The target is a DUF1273 family protein from Rudanella paleaurantiibacter.

Target sequence: MLRTIIKIMVIAFAGRRIDALDSEEVRFPLSQVPLIRQRIENKLINLNCNTLICSGACGSDLIALSVARSLDIKRELLLPYSVEIFRRESVTDRPGNWGELFDQIVQELTLNKSITILNFDERDPQTYFKTNEKLVEKAIIISKKQSINYLHNTIGLIVWEGRSYGTNDTTNNFKKVAINQGLIIEEILTI

Starting minibinder: MSREEEIEEIKEEIDELYELAQAEGDRELMRLLFRVKMAFLFFPPELLDLAKRIAEAYREFKRTGDLEGFIEALEEAAEEYDEFIESLQ

Computed backbone of the complex, before any changes:
């Protein structure tokens, strides 16, 4: 009878943005979006996710938020600074029609009081690393409310090509933060 | 009609159908429509073709009331979506 208790997972999420048009490195080509969306959908179902915490950048973040909506999964959106600046800097600067999707998600999550503006300085080079810390922290806070043994129910999910490009790699930083906090790590490769 | 106007009409029909699916609590249809709405991110021909056919089937259903024909069209679209995804793997 104890085997009928189903673990419910809280996911802190990070991943690559869509590749820039002029990028020499292939990390997340726009053509992979349908496949990666399906892989994210399967992963959220298989992990029995009830809560997804992520930011709102084009590519991985917005795909995951869209998938979570379609699965009726609770979503928590964390933005490092104002919606307007984030949209310009991290959403509409890459190929694809990500601005409309972002606006819809922000509207939905604002109405549900599920958006947090962290009020970091957009000129601070550490802003996105600090955001990663808050994503993991929020996932742990939520998971603690659900289970005494919360680290077994808290997952860092990473969507990337599996290769770090250096010390300024925000996605690799998220992985390190999640590991240091004892989260279970799950990965989806974009290539 | 311009390509941009045609795409906007398809988006409007898909959005209307999504509102209906949500009101009916039809989670499978909601999932299909979310998947197909990726067509509007960067317009891959395969997903745009699926969105067009769903929109056309929905227009025909509104005109005739042929629910069985509409369900069949939706099931075919779902199968073609799965085939498209498999072709990418």
């Amino acid at each position: 009878m104890l085997r009928t208790i189903i673990k419910i997972m809280v996911i802190a999420f990070a991943g690559r943005r869509i590749d820039a048009l002029d990028s020499e490195e292939v990390r997340f080509p726009l053509s992979q979006v349908p496949l990666i969306r399906q892989r994210i959908e399967n992963k959220l179902i298989n992990l029995n996710c009830n809560t997804l915490i992520c930011s709102g950048a084009c590519g991985s973040d917005l795909i995951a938020l869209s998938v979570a909506r379609s699965l009726d999964i609770k979503r928590e959106l964390l933005l490092p600074y104002s919606v307007e600046i984030f949209r310009r800097e991290s959403v509409t600067d890459r190929p694809g029609n990500w601005g409309e999707l972002f606006d819809q998600i922000v509207q939905e999550l604002t109405l549900n009081k599920s958006i947090t503006i962290l009020n970091f300085d957009e000129r601070d080079p550490q802003t996105y690393f600090k955001t990663n810390e808050k994503l993991v922290e929020k996932a742990i806070i939520i998971s603690k409310k659900q289970s005494i043994n919360y680290l077994h129910n808290t997952i860092g999910l990473i969507v990337w090509e599996g290769r770090s490009y250096g010390t300024n790699d925000t996605t690799n930083n998220f992985k390190k933060v999640a590991i240091n906090q004892g989260l279970i790590i799950e990965e989806i490769l974009t290539i | 009609m311009s390509r941009e106007e045609e795409i906007e009409e398809i988006k409007e029909e898909i959005d209307e159908l999504y509102e209906l699916a949500q009101a009916e609590g039809d989670r499978e249809l909601m999932r299909l429509l979310f998947r197909v709405k990726m067509a509007f991110l960067f317009f891959p021909p395969e997903l745009l073709d699926l969105a067009k056919r769903i929109a056309e089937a929905y227009r025909e259903f509104k005109r005739t009331g042929d629910l069985e024909g509409f369900i069949e069209a939706l099931e075919e679209a779902a199968e073609e979506y799965d085939e498209f995804i498999e072709s990418l793997q």

All structures here are computed, and every effect on binding is a judgement drawn from a prediction model's view of the interface, not a measurement.

The first mutant, p.Ile54Met, outperforms the starting design in silico. Binder position 54 lies in helix 3, and neither the branched isoleucine nor the more flexible methionine makes steady contact with the target, so the contacts do not explain the gain. This mutant becomes the running best, and Met54 is carried forward.

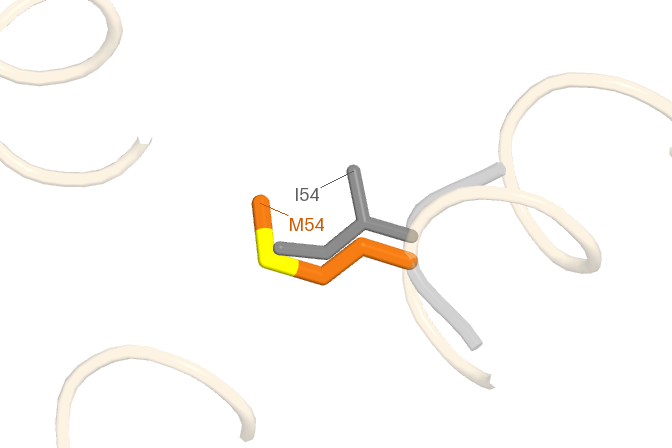
Close-up of p.Ile54Met, with the old side chain gray and the new one orange; target residues, blue in close-ups, are too distant to appear here. In every panel, a dashed line is a polar contact in that particular model; the text goes by what most predictions agree on, which may be fewer bonds.

The double mutant p.Arg31Ala + p.Ile85Val ranks far worse than the running best. Before the change, binder Arg31 in helix 2 rests against target Leu71, while binder Ile85 in helix 4 covers target Pro34, Leu35 and Gln38. Both replacements are shorter and may leave gaps, but the mutant cannot be placed reliably on the target, and neither mutation can be blamed alone.

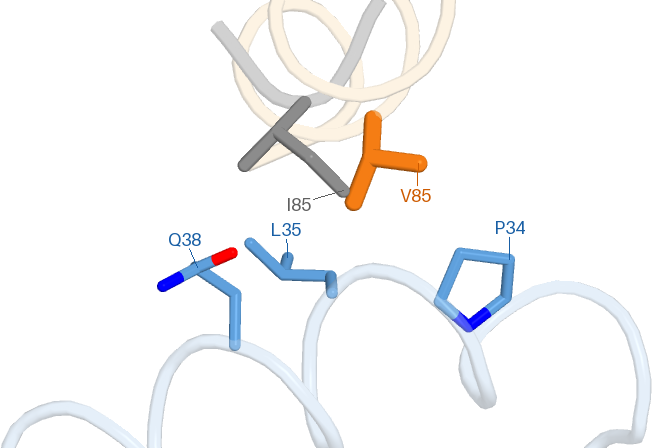
The p.Ile85Val site, laid onto the earlier design's pose, beside target Pro34, Leu35 and Gln38.

With p.Arg31Pro + p.Arg35Lys, the predicted loss is large. In the running best, binder Arg31 meets target Leu71, and binder Arg35, a turn further along helix 2, forms a salt bridge with target Glu41 close to the like-charged target Arg37. The mutant has no dependable pose. Lysine keeps the charge but changes its geometry, while proline gives up reach and may strain the helix; either could contribute.

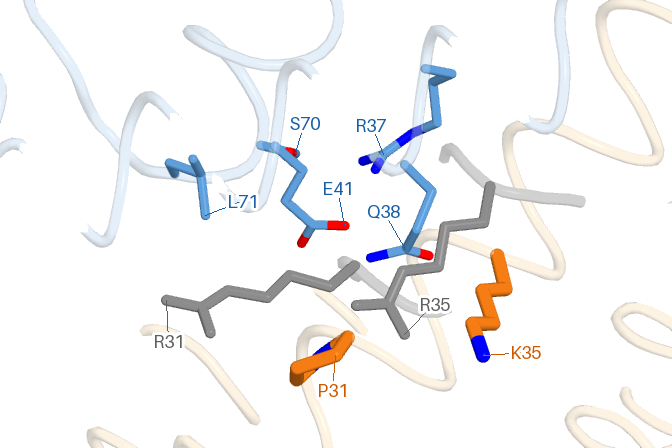
Mutations p.Arg31Pro + p.Arg35Lys with target Arg37, Gln38, Glu41, Ser70 and Leu71.

In helix 4, p.Tyr81His + p.Ile85Ser gives a much poorer predicted binder. Binder Tyr81 only grazes target Pro34 and Gln38 in the running best, whereas binder Ile85 sits against both and against target Leu35. Smaller, more polar side chains plausibly suit this largely nonpolar patch less well, although the modelled complex is too uncertain to show their contacts.

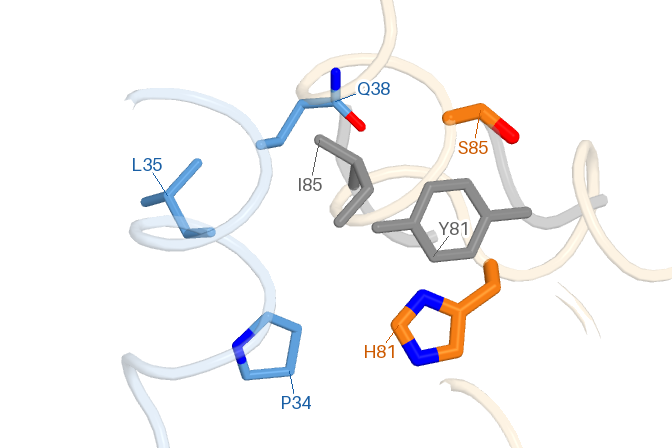
Mutations p.Tyr81His + p.Ile85Ser, overlaid on the earlier design's pose, near target Pro34, Leu35 and Gln38.

The single mutation p.Met30Phe is expected to reduce affinity sharply. Binder Met30, in helix 2, has no lasting target contact. The phenylalanine brushes target Arg69 and Ser70, and the binder shifts on the target. A rigid ring may be hard to accommodate here, disturbing the overall fit while adding little contact of its own.

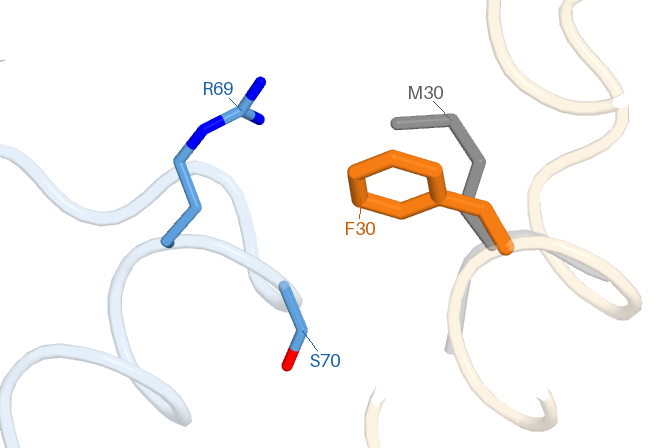
Mutation p.Met30Phe next to target Arg69 and Ser70.

The mutant p.Lys11Ala + p.Lys37Thr underperforms by a wide margin in silico. Binder Lys11, in helix 1, pairs with target Glu100 in a salt bridge that alanine cannot make. Binder Lys37 has no steady target partner, but a β-branched threonine could weaken helix 2. No trustworthy pose emerges, and the two possible costs cannot be separated.

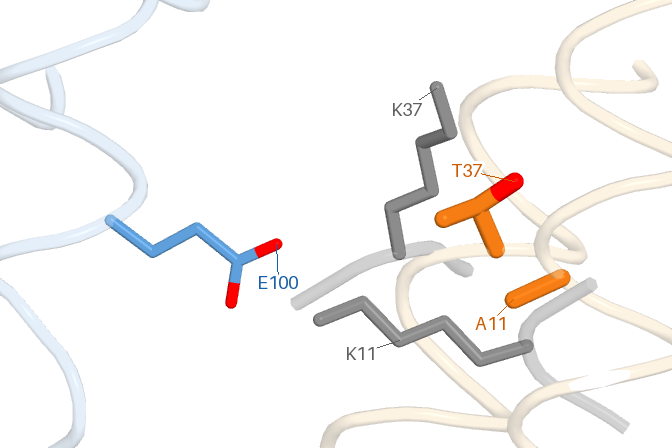
Mutations p.Lys11Ala + p.Lys37Thr, placed on the earlier design's pose, with target Glu100.

Next, p.Leu41Ala brings a large predicted loss. Binder Leu41, at the end of helix 2, nestles against target Trp98 and Leu101 and makes a backbone-to-backbone hydrogen bond with target Asn97. With alanine, the binder's placement becomes uncertain. Alanine has the same backbone groups, so the missing hydrophobic side chain is the likelier cause.

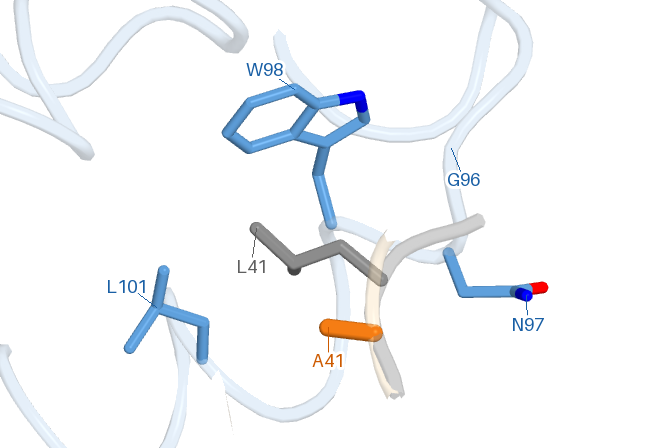
Mutation p.Leu41Ala among target Gly96, Asn97, Trp98 and Leu101.

Combining p.Phe42Asp + p.Leu88Phe yields a mutant that ranks far worse. Binder Phe42, in the loop after helix 2, lies on target Leu30, Val33 and Pro34, and binder Leu88 in helix 4 meets target Pro34 and Leu35. Burying an aspartate against such a hydrophobic surface should be costly. However, there is no reliable pose to inspect, and the bulkier residue at binder position 88 could also be responsible.

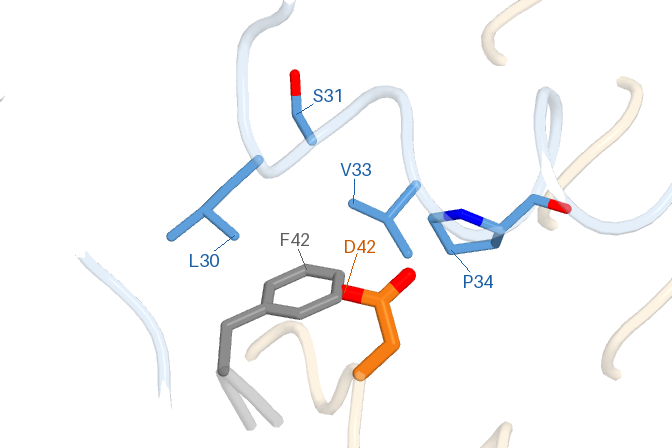
The p.Phe42Asp site with target Leu30, Ser31, Val33 and Pro34.

On its own, p.Arg31Ser makes a much poorer predicted binder. The arginine's packing against target Leu71 gives way to a faint contact between serine and target Glu41, and binder Ile85 also loses its contact with target Gln38. This isolates binder position 31 as sensitive and suggests that a short polar side chain cannot stand in for arginine.

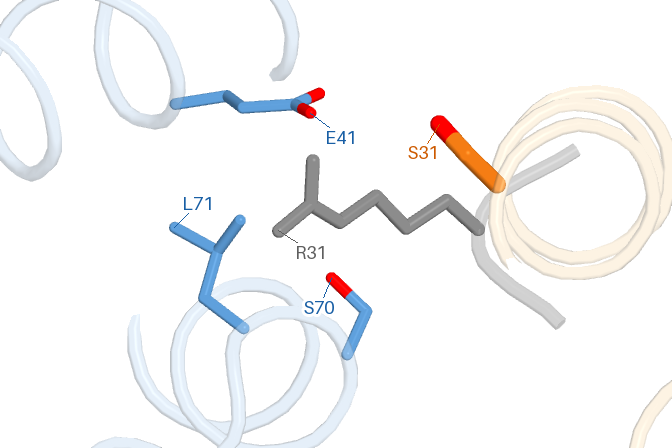
Mutation p.Arg31Ser beside target Glu41, Ser70 and Leu71.

A steep drop in affinity is predicted for p.Phe34Glu + p.Tyr81Phe. Binder Phe34, in helix 2, leans on target Arg69 and Ser70, while binder Tyr81 skims target Pro34 and Gln38. Glutamate might seem a natural partner for target Arg69, but the mutant finds no convincing pose. A partly buried charge or the loss of the tyrosine hydroxyl could be the cost.

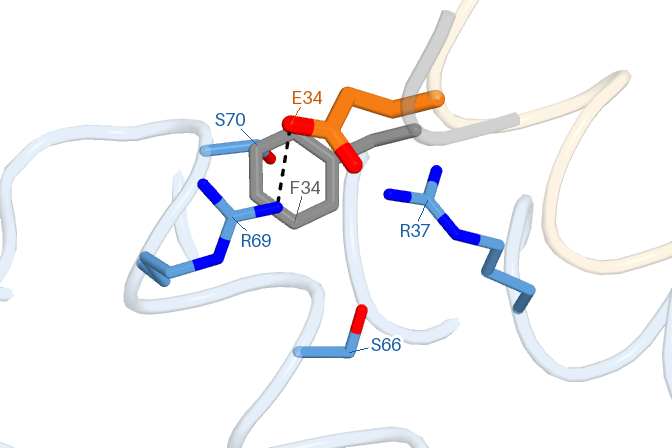
The p.Phe34Glu site with target Arg37, Ser66, Arg69 and Ser70.

The pair p.Arg31His + p.Leu41Arg underperforms heavily in silico. It alters both the binder residue that meets target Leu71 and the one that meets target Asn97, Trp98 and Leu101, leaving the new contacts unresolved. Histidine lacks arginine's reach, and arginine brings charge to a hydrophobic contact, so both mutations are plausible liabilities.

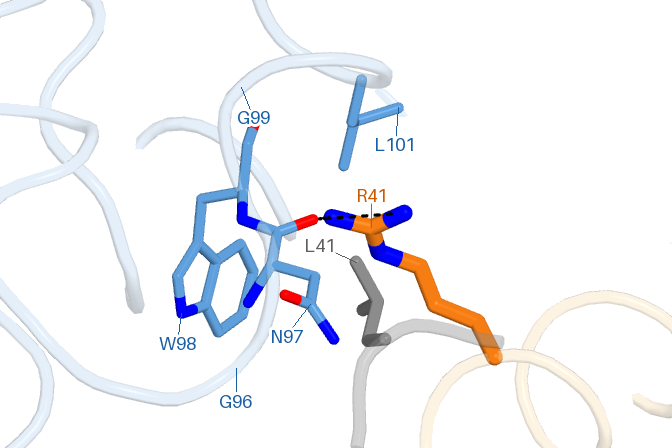
The p.Leu41Arg site with target Gly96, Asn97, Trp98, Gly99 and Leu101.

In helix 1, p.Lys11Leu + p.Gln22Ser ranks far below the running best. Leucine cannot keep binder Lys11's salt bridge to target Glu100, and serine shortens binder Gln22, which only just reaches target Arg69. The complex is no longer modelled with confidence. Both mutants lacking Lys11 fare poorly, which hints that the bridge matters, but each carries a second mutation.

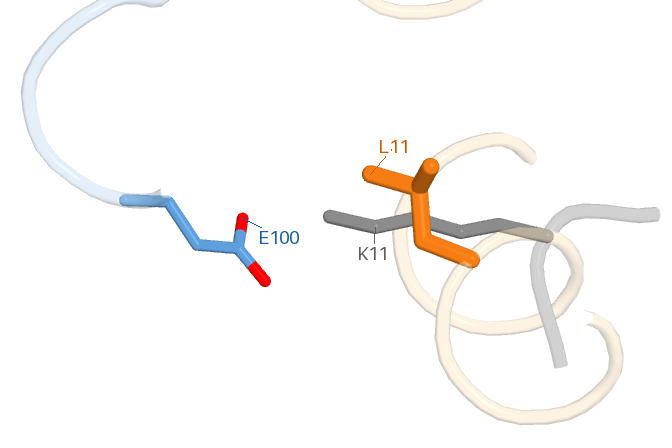
The p.Lys11Leu site and target Glu100.

In helix 2, p.Leu32Phe + p.Phe34Pro is expected to enhance affinity. Binder position 32 makes no steady target contact with either side chain. At binder position 34, the ring's packing against target Arg69 and Ser70 is replaced by light proline contacts with target Arg37, Ser66 and Ser70. Binder Leu41 also loses target Leu101, and binder Ile85 loses target Gln38. These thinner contacts do not explain the gain; a change in the helix's shape is possible, but neither mutation can take the credit alone. Both join Met54 in the new running best.

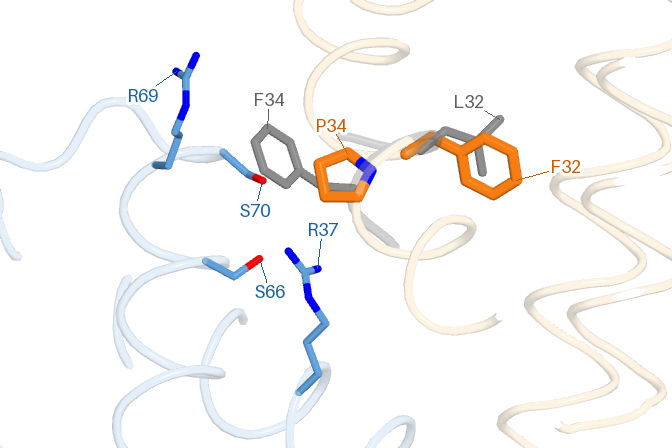
Mutations p.Leu32Phe + p.Phe34Pro with target Arg37, Ser66, Arg69 and Ser70.

On this background, p.Leu41Gln produces a large predicted loss. Binder Leu41 lies against target Asn97 and Trp98, with a backbone hydrogen bond to the former. Glutamine still hydrogen-bonds to that backbone but gives up the packing. Nearby, binder Met38 and Phe42 leave target Pro34, and binder Phe40 loses its backbone hydrogen bond to target Asn97. New contacts from binder Met38, Ala39 and Phe42 to target Ile63, Pro34 and Gly96, respectively, do not compensate. As with alanine, the result suggests that a sizeable nonpolar side chain anchors this region.

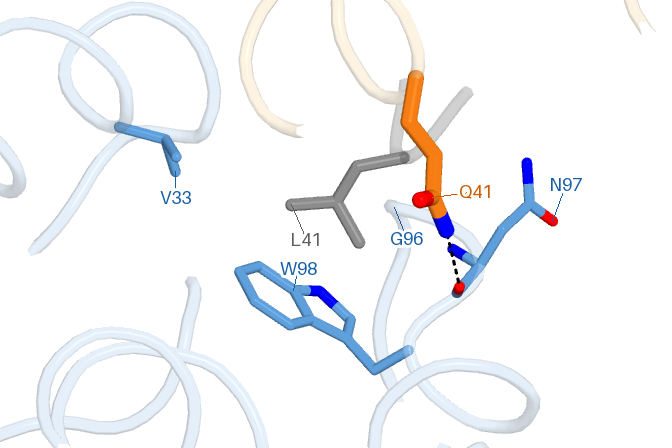
Mutation p.Leu41Gln among target Val33, Gly96, Asn97 and Trp98.

The mutant p.Arg27Lys + p.Gln89Glu ranks about level with the running best. The salt bridge from binder Arg27 in helix 2 to target Asp72 disappears, while binder Arg31 gains contact with target Ser70. At the binder's C-terminus, glutamate rests on target Leu35 as glutamine does. The bridge therefore looks dispensable, unless the other changes offset its loss. Neither mutation is carried forward.

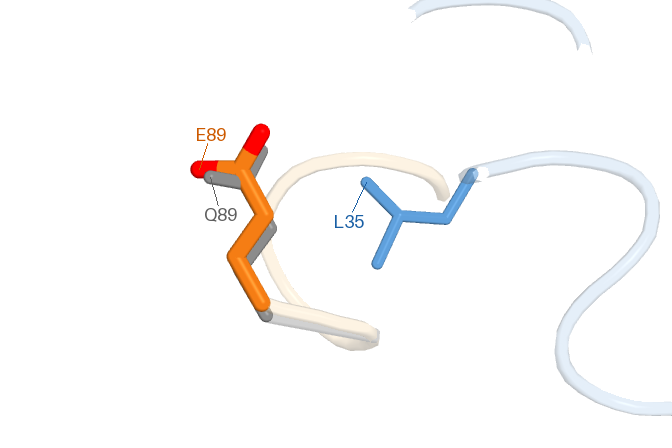
The p.Gln89Glu site beside target Leu35.

Introducing p.Arg31Tyr gives a far poorer predicted binder. Tyrosine sits against target Leu71 just as arginine does, so the contacts do not account for the result. Taken with the serine mutant, it suggests that binder Arg31 offers more than packing, perhaps flexibility or a positive charge in the neighbourhood of target Glu41.

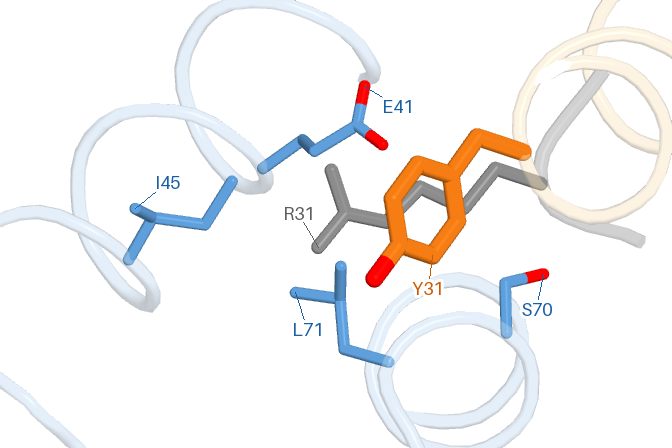
Mutation p.Arg31Tyr with target Glu41, Ile45, Ser70 and Leu71.

Tested alone, p.Leu88Phe strongly underperforms in silico. The phenylalanine keeps leucine's contacts with target Pro34 and Leu35, but binder Met38 comes away from target Pro34. The larger ring may keep helices 2 and 4 from settling around that proline together. The running best keeps Leu88.

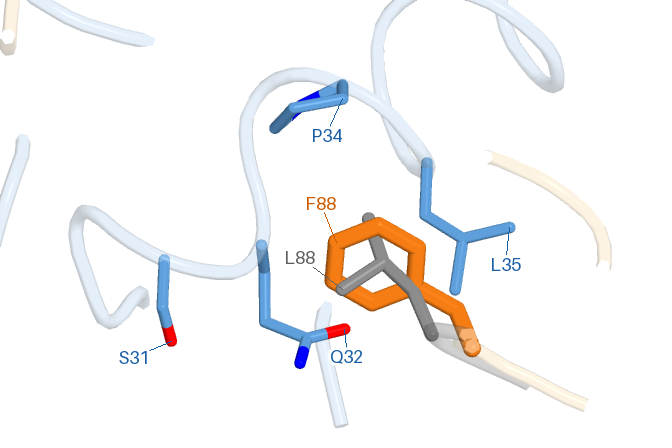
Mutation p.Leu88Phe near target Ser31, Gln32, Pro34 and Leu35.

The best design overall is p.Leu32Phe + p.Phe34Pro + p.Ile54Met. It ranks far better than the starting design, and its interface is predicted with confidence.

Final sequence: MSREEEIEEIKEEIDELYELAQAEGDRELMRFLPRVKMAFLFFPPELLDLAKRMAEAYREFKRTGDLEGFIEALEEAAEEYDEFIESLQ

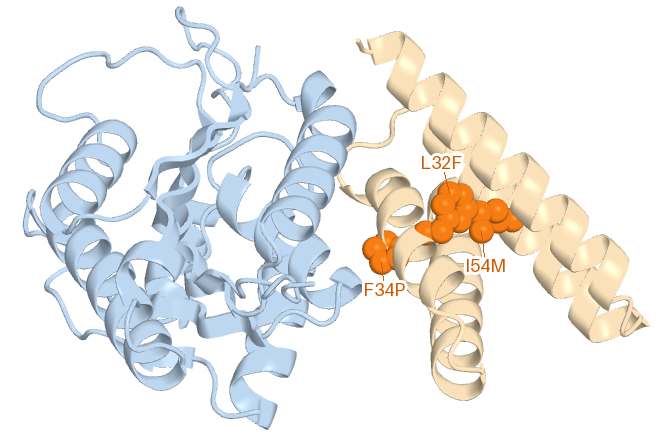
The whole final complex, with the target pale blue, the binder pale orange and the side chains that differ from the start as orange spheres.

The predictions favor a binder that covers the target's Leu30, Val33, Pro34 and Leu35 with well-fitted hydrophobic side chains, here binder Met38, Phe42, Phe84, Ile85 and Leu88. They favor leucine at binder position 41 against target Trp98, with backbone hydrogen bonds from binder Phe40 and Leu41 to target Asn97, and arginine at binder position 31 against target Leu71. Positive side chains at binder positions 11 and 35 bridge to target Glu100 and Glu41 and seem worth keeping, though neither is tested alone; the bridge from binder Arg27 to target Asp72 appears less important.

The clearest changes to avoid in the binder are a small or polar residue at 41, serine or tyrosine at 31, and phenylalanine at 30 or 88. Acidic residues at 34 or 42 and smaller ones at 85 are suspect, but only from paired mutations. The predicted gains come from Met54 and from Phe32 with Pro34, binder residues that touch the target lightly or not at all, so the predictions favor keeping the main contacts and varying the positions around them.